# A helical minibinder against a bacterial MmcQ/YjbR protein

The target was a bacterial protein of the MmcQ/YjbR family of DNA-binding proteins. Its binding site combined aromatic and aliphatic side chains with several charged ones. All structures and binding effects described here were computed, and none was measured.

Target sequence: MDKQQLLDYCLMKPGSEQDYQSDWQADRVRVAEKMFALIGEAYGRPVISLKCGIELAEQLRDRHAEIIPGYYLNKAHWNSVYLDGALPDSQFYQLIDISYQLVVAGLSKKKRQELGI

Starting binder, 82 residues: QSKYEEMSEEELNRRLDRVIRFRERHGVRLPPPMLRKLEEILRARKPTRESREARVAVLESFYAIHADDEEEEEEEERRRRQ

Folding the sequences together gives this model.
């Protein structure tokens, strides 16, 4: 999986904004100032870190060697996914969608209205 | 970013305590430069100008990716206390 393709996909999400976090050596992607993706490294390998419901996060880790507990983040709610593994591109896009929707679901009705989402 | 530079010493230390508690509870990793700054801060007995700058840098960096989770946890704790 290509890092720029993932970043481009994240940025197609309504209200998404990206910046670079130099202390973390990672690209942060947010909606309404809330992070849904962090693209950096874990164990010297490129990863995308994504928010996930606790039960699904555990199931994904059990089924996919490429999916590990969130490297920098709360390991119950975040997975890190190796870009250089065998995971299909479509799976990455689905995981991004899940993370984005979880974060959006936590926004106030007023905030969703302000962003048109 | 600049909001931490304007905080009182008391508020900076209160925020730093929250970061330490969150890290201990969840086992989150810090980048090595930030971890070194945090360890220096914890060894300091008395706030200085150098310690203040390090505390601000650690807070800015930590909250850059942990703000949402940490704030949600603090809100949940507040609700439990009523």
């Amino acid at each position: 999986m290509d890092k720029q393709q993932l970043l481009d996909y994240c940025l197609m999400k309504p209200g998404s904004e990206q910046d670079y976090q130099s202390d973390w050596q990672a690209d942060r992607v947010r909606v309404a100032e809330k992070m849904f993706a962090l693209i950096g490294e874990a164990y010297g390998r490129p990863v995308i870190s994504l928010k996930c419901g606790i039960e699904l996060a555990e199931q994904l880790r059990d089924r996919h060697a490429e999916i590990i507990p969130g490297y920098y983040l709360n390991k119950a709610h975040w997975n890190s996914v190796y870009l250089d593994g065998a995971l299909p591109d479509s799976q990455f896009y689905q995981l991004i969608d899940i993370s984005y929707q979880l974060v959006v679901a936590g926004l106030s009705k007023k905030k969703r209205q302000e962003l048109g989402i | 970013q600049s909001k931490y530079e304007e905080m009182s010493e008391e508020e900076l230390n209160r925020r730093l305590d929250r970061v330490i508690r969150f890290r201990e509870r969840h086992g989150v990793r810090l980048p090595p430069p930030m971890l070194r700054k945090l360890e220096e801060i914890l060894r300091a007995r008395k706030p200085t100008r150098e310690s203040r700058e390090a505390r601000v840098a650690v807070l800015e960096s930590f909250y850059a990716i942990h703000a949402d989770d940490e704030e949600e946890e603090e809100e949940e704790e507040r609700r439990r206390r009523q």

The target's site comprised helical Asp23 and Trp24, loop residues including Tyr43 and Tyr71 through Lys75, and strand residues including Lys34, Met35, Leu38 and Lys51. The binder met it mainly with its third helix and the loop between its first two helices.

Each step mutated the reference, meaning the best design so far. Mutated residues always belong to the binder, and their contact partners to the target.

## The binder's loop and third helix

Step 1 combined V28L, S61N, D69E and E72Q. Val28 had rested against Leu73, Ser61 hydrogen-bonded to Asp23 and Trp24, Asp69 bound Lys51 and Trp78, and Glu72 grazed Lys51. The predicted effect was strongly negative. No reliable binding geometry emerged, leaving the cause unresolved.

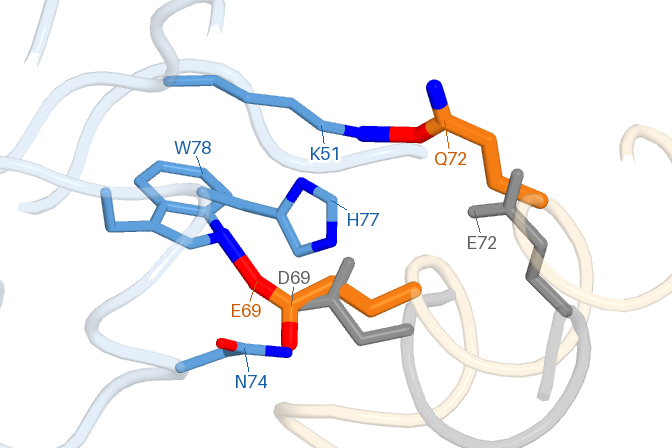
D69E and E72Q near target Lys51 and Trp78, with old side chains gray, new ones orange and target residues blue. Each close-up shows one of several predicted models, with close polar atoms joined by dashes; the text counts only contacts that most of the models share.

Step 2 introduced R29Y, F62Q, I65L and D69E. Arg29 had hydrogen-bonded to Tyr43 and the Tyr71 backbone while lying against Tyr71 and Tyr72. Phe62 brushed Trp24, Ile65 nestled among Trp24, Met35, Leu38 and Leu73, and Asp69 paired with Lys51. The set was predicted to weaken binding greatly, and the binder could not be placed confidently. D69E, shared with step 1, may have misplaced the carboxylate, but was never tested alone.

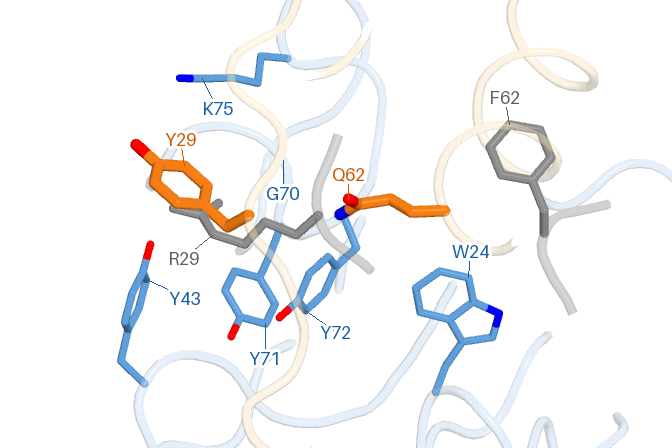
R29Y and F62Q with target Trp24, Tyr43, Tyr71 and Tyr72.

In step 3 the mutations were E24R, G27R, V28I and I65V. Glu24 had no lasting contact, Gly27 skimmed Lys75, Val28 touched Leu73, and Ile65 occupied the hydrophobic patch. The predicted effect was positive, and all four were carried forward. Arg27 formed a backbone hydrogen bond to Lys75, while Ile28 and Val65 kept their predecessors' partners. Binder Leu30 now reached Trp24, and binder Glu72 formed a salt bridge with Lys51. The smaller valine may have let the binder settle closer, though its contribution was not isolated.

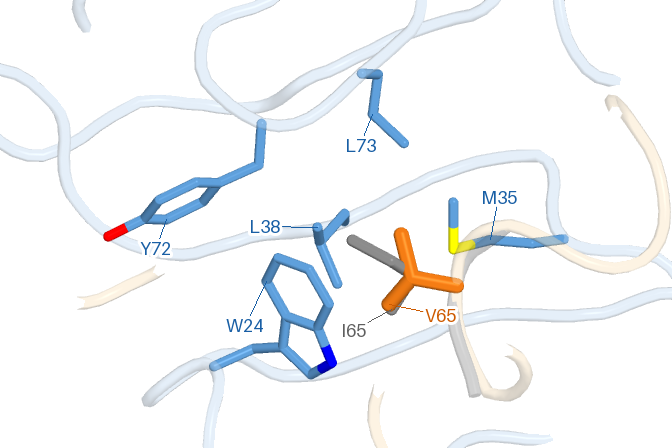
I65V among target Trp24, Met35, Leu38 and Leu73.

## Around the target's Trp24 and Tyr72

Step 4 made L42A, K46A, S61F and H66M. Leu42 and Lys46 had no steady partners, Ser61 hydrogen-bonded to Asp23, and His66 lay against Trp24 and Leu73 while bonding to the Tyr72 backbone. Predicted binding weakened sharply. The binder shifted, with Phe61 against Trp24 and Met66 against Asn74, and its His26 lost a hydrogen bond to Asn74. Replacing two polar anchors with nonpolar groups probably disturbed the alignment.

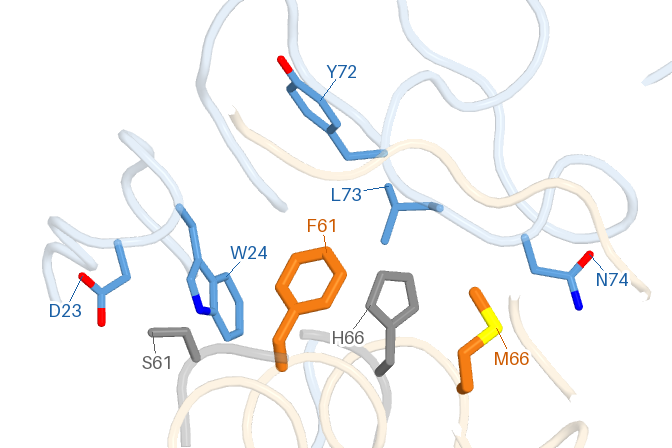
H66M and S61F with target Asp23, Trp24, Tyr72 and Asn74.

R29A, L30F, P31I and E72V made up step 5. Arg29 had engaged the tyrosines, Leu30 and Pro31 adjoined Trp24, and Glu72 paired with Lys51. A large negative effect was predicted, with no dependable model of the complex. Lost polar bonds and a reshaped loop were both plausible causes.

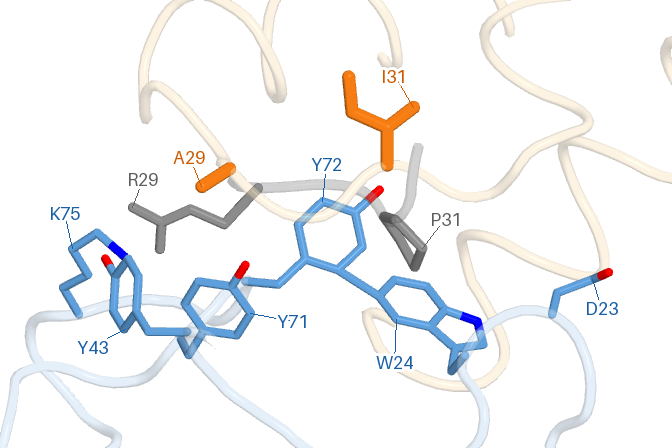
R29A and P31I with target Trp24, Tyr43, Tyr71 and Tyr72.

Step 6 paired S61N with A64Q. Ser61 had bonded to Asp23, and the Ala64 backbone to Arg28. The pair was predicted to weaken binding. Asn61 preserved serine's contacts, and Gln64 added contact with Gln21 and a hydrogen bond to Arg28, but binder Leu30 left Trp24. The larger side chains may have cost more in fit than the extra bond repaid.

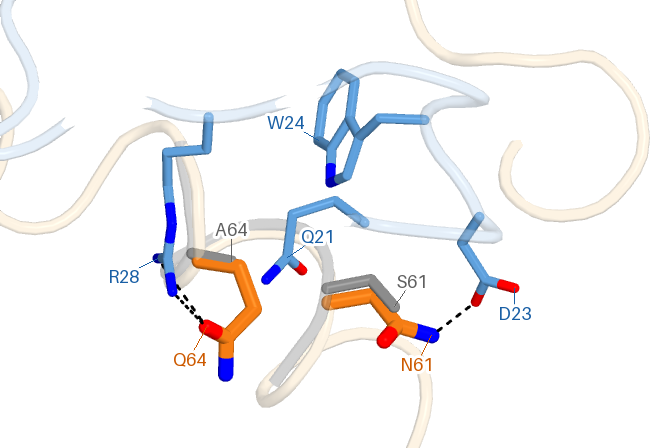
S61N and A64Q with target Gln21, Asp23, Trp24 and Arg28.

Step 7 brought R29T, A57V, S61D and E71I. Arg29 had bonded to Tyr43 and Ser61 to Asp23, while Ala57 had no regular partner and Glu71 just reached Lys34. The predicted effect was strongly negative. Thr29 still touched Tyr71 and Tyr72 but made no hydrogen bonds, and Asp61 put negative charge beside Asp23. Binder Asp68 lost its hold on Lys34 and Met35, although binder Asp69 picked up Lys34. Repulsion and missing hydrogen bonds probably both contributed.

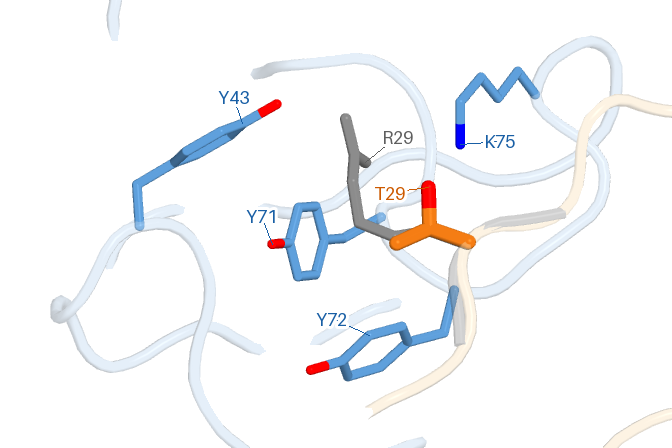
R29T with target Tyr43, Tyr71, Tyr72 and Lys75.

## The central patch and its polar rim

Step 8 combined P31Y, F62S, D68W and E72Q. Pro31 had sat against Trp24 and Tyr72, Phe62 brushed Trp24, and Asp68 and Glu72 formed salt bridges with Lys34 and Lys51, respectively. These mutations were predicted to weaken binding severely, and no trustworthy pose was found. Removing the lysines' acidic partners while adding bulky rings was a possible explanation.

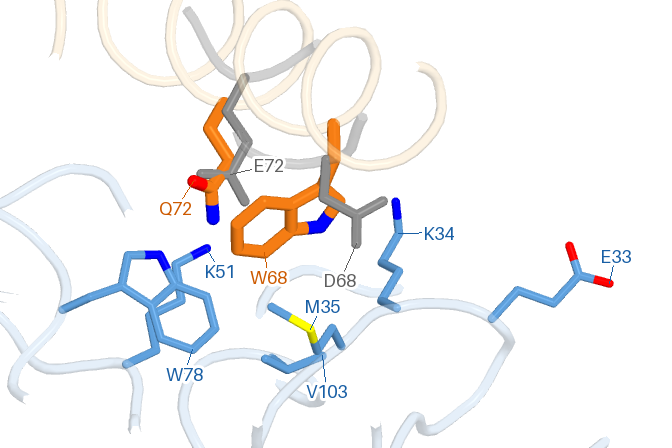
D68W and E72Q near target Lys34 and Lys51, with the variant overlaid on the earlier design's pose.

Step 9 tested M34L and Y63A. Met34 had leaned on Trp24, whereas Tyr63 had no persistent partner. Binding was predicted to strengthen, and this became the reference. Leu34 kept the Trp24 contact, binder Pro33 reached Gln25, and binder Ser61 gained a hydrogen bond to Trp24. Either mutation might have helped the helices seat themselves, but the contacts could not distinguish them.

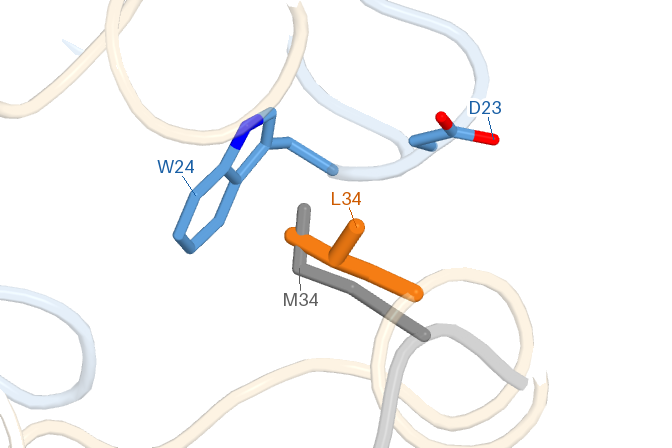
M34L beside target Asp23 and Trp24.

Next came R29L, L34I, A64H and E72I, in step 10. Arg29 had bonded to Tyr43, Leu34 touched Trp24, Ala64 met Gln21 and Arg28, and Glu72 paired with Lys51. The predicted effect was large and negative. Ile34 touched Asp23 and Trp24, and His64 bonded to Gln21. However, Leu29 kept only nonpolar contacts, Ile72 scarcely reached Lys51, and binder Lys37 lost a salt bridge with Asp23. Hydrophobic contact apparently could not replace these polar interactions.

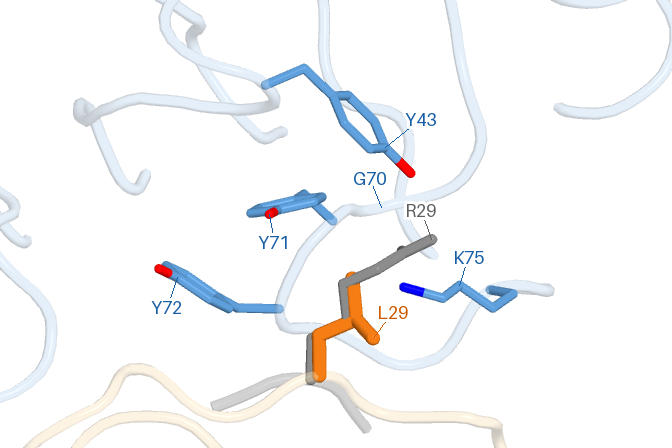
R29L with target Tyr43, Tyr71 and Tyr72.

Step 11 introduced N13E, R15Q, F22Y and E71R. Only Glu71 had touched the target, lightly, at Lys34. The set was predicted to strengthen binding and was carried forward. Tyr22 grazed Asn74, Glu13 and Gln15 found no steady partners, and Arg71 sat near the like-charged Lys34. These contacts did not explain the gain.

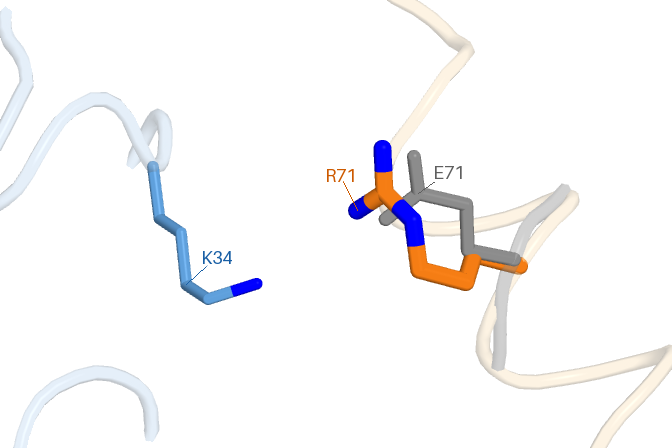
E71R near target Lys34.

## The target's Asp23 and its hydrophobic neighbors

Step 12 made I28M, L30N, L34M and S61R. Ile28 had contacted Leu73, Leu30 and Leu34 lay against Trp24, and Ser61 bonded to Asp23. Predicted binding fell steeply, and the binder's placement became uncertain. Polar asparagine and long arginine may have suited the surroundings of Trp24 poorly.

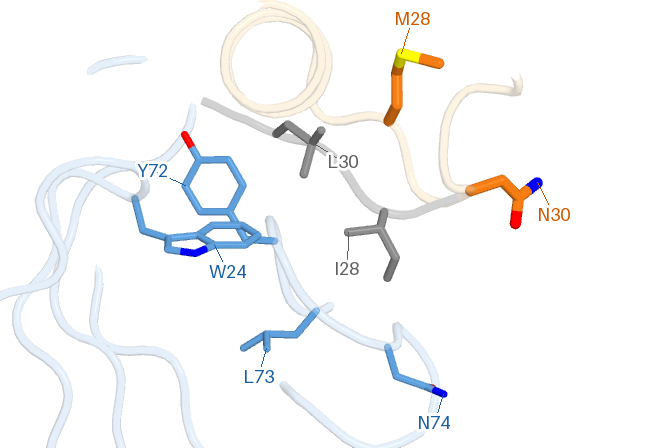
L30N and I28M near target Trp24 and Leu73, with the variant overlaid on the earlier design's pose.

In step 13 the mutations were Y22F, L30V, P33F and S61K. Tyr22 had skimmed Asn74, Leu30 touched Trp24, Pro33 touched Gln25, and Ser61 bonded to Asp23. The predicted effect was strongly negative. Lys61 formed a salt bridge with Asp23, but Val30 and Phe33 made only glancing contacts, and binder Val65 lost Met35. The new charge pair seemingly could not offset looser packing.

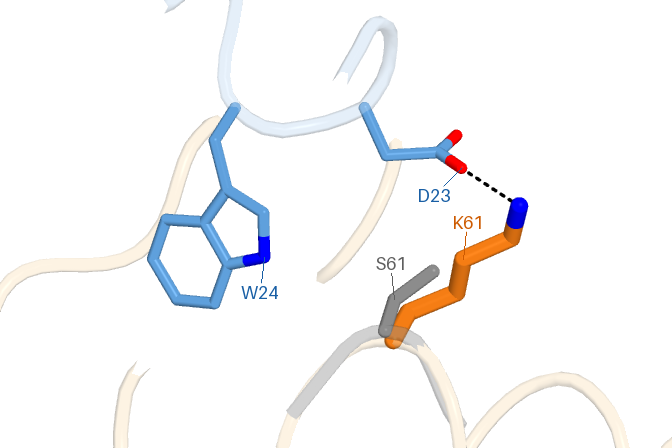
S61K beside target Asp23 and Trp24.

Step 14 combined H26N, S61E, V65T and H66M. His26 had hydrogen-bonded to Asn74, Ser61 to Asp23 and His66 to the Tyr72 backbone, while Val65 filled the hydrophobic patch. Binding was predicted to weaken greatly, with no credible arrangement of the complex. An acid near Asp23 and a hydroxyl in the patch were among the possible liabilities.

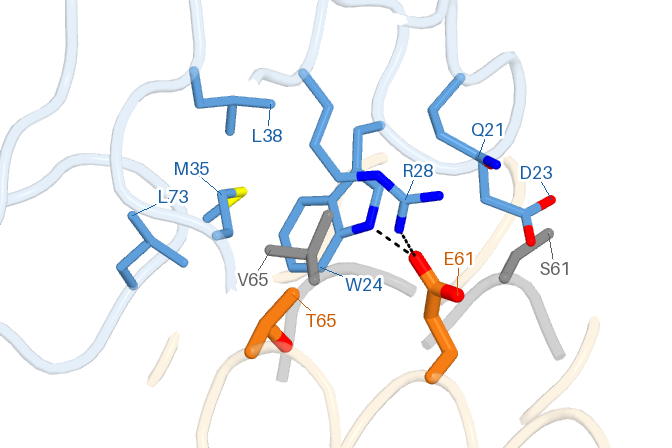
V65T and S61E with target Asp23, Trp24, Met35, Leu38 and Leu73.

Step 15 paired P31R with V65T. Pro31 had adjoined Trp24 and Tyr72, and Val65 touched Trp24, Met35, Leu38 and Leu73. The predicted effect was negative and large. Arg31 added hydrogen bonds to Gln25 and Tyr72, but Thr65 lost Leu73, and the binder's second helix lost contacts with Asp23 and Gln25. Arginine may have displaced that helix, and threonine, though shaped like valine, is costlier to bury.

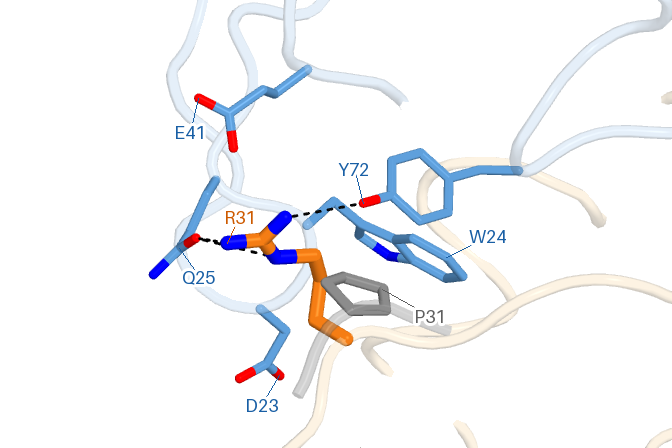
P31R with target Asp23, Trp24, Gln25 and Tyr72.

Step 16 applied R29F, S61I, A64Y and V65P. Arg29 had bonded to Tyr43, Ser61 to Asp23 and the Ala64 backbone to Arg28, with Val65 in the patch. A severe weakening of binding was predicted, and no pose could be trusted. Proline may have distorted the third helix, compounding the loss of polar side chains.

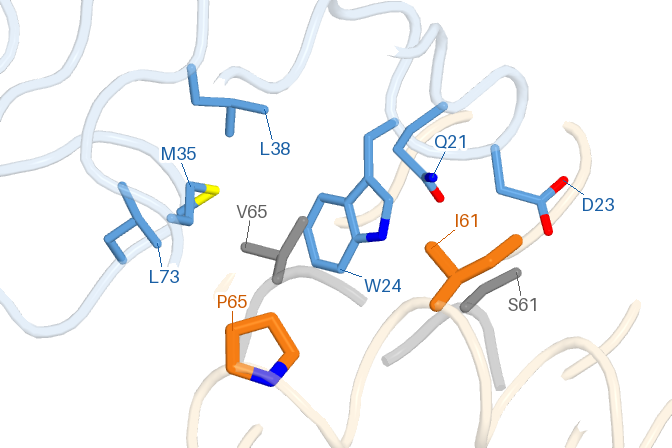
V65P and S61I near target Asp23, Trp24 and Leu73, with the variant overlaid on the earlier design's pose.

## The assembled interface

The best design came from step 11 and also carried the mutations of steps 3 and 9. It had a confidently modelled interface and was predicted to bind far better than the start.

Final sequence: QSKYEEMSEEELERQLDRVIRYRRRHRIRLPPPLLRKLEEILRARKPTRESREARVAVLESFAAVHADDEREEEEEERRRRQ

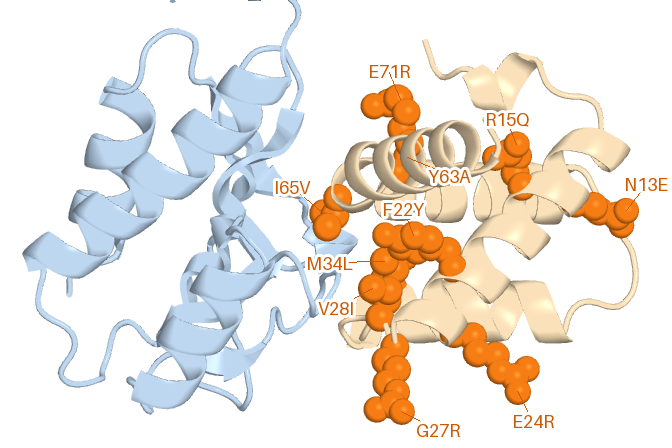
The final complex, with the target pale blue, the binder pale orange and side chains differing from the start as orange spheres.

Because mutations came in groups, the preferences at individual positions remained inferences. The predictions favored compact nonpolar binder residues at the center: Val65 in the hydrophobic patch, Ile28 against Leu73, and Leu30, Pro31 and Leu34 around Trp24. Around these, they favored keeping the binder's small, polar Ser61 and its Lys37 at Asp23, Arg29 at the tyrosines, His26 at Asn74, and His66 at the Tyr72 backbone. Small Ala64 and the acidic Asp68, Asp69 and Glu72, which faced the target's Lys34 and Lys51, completed the pattern.

They disfavored designs that enlarged binder position 61 or 64, replaced Arg29 or Pro31, put threonine or proline at 65, or removed the lysines' acidic partners. Added hydrogen bonds and salt bridges brought no predicted gain when existing packing was lost.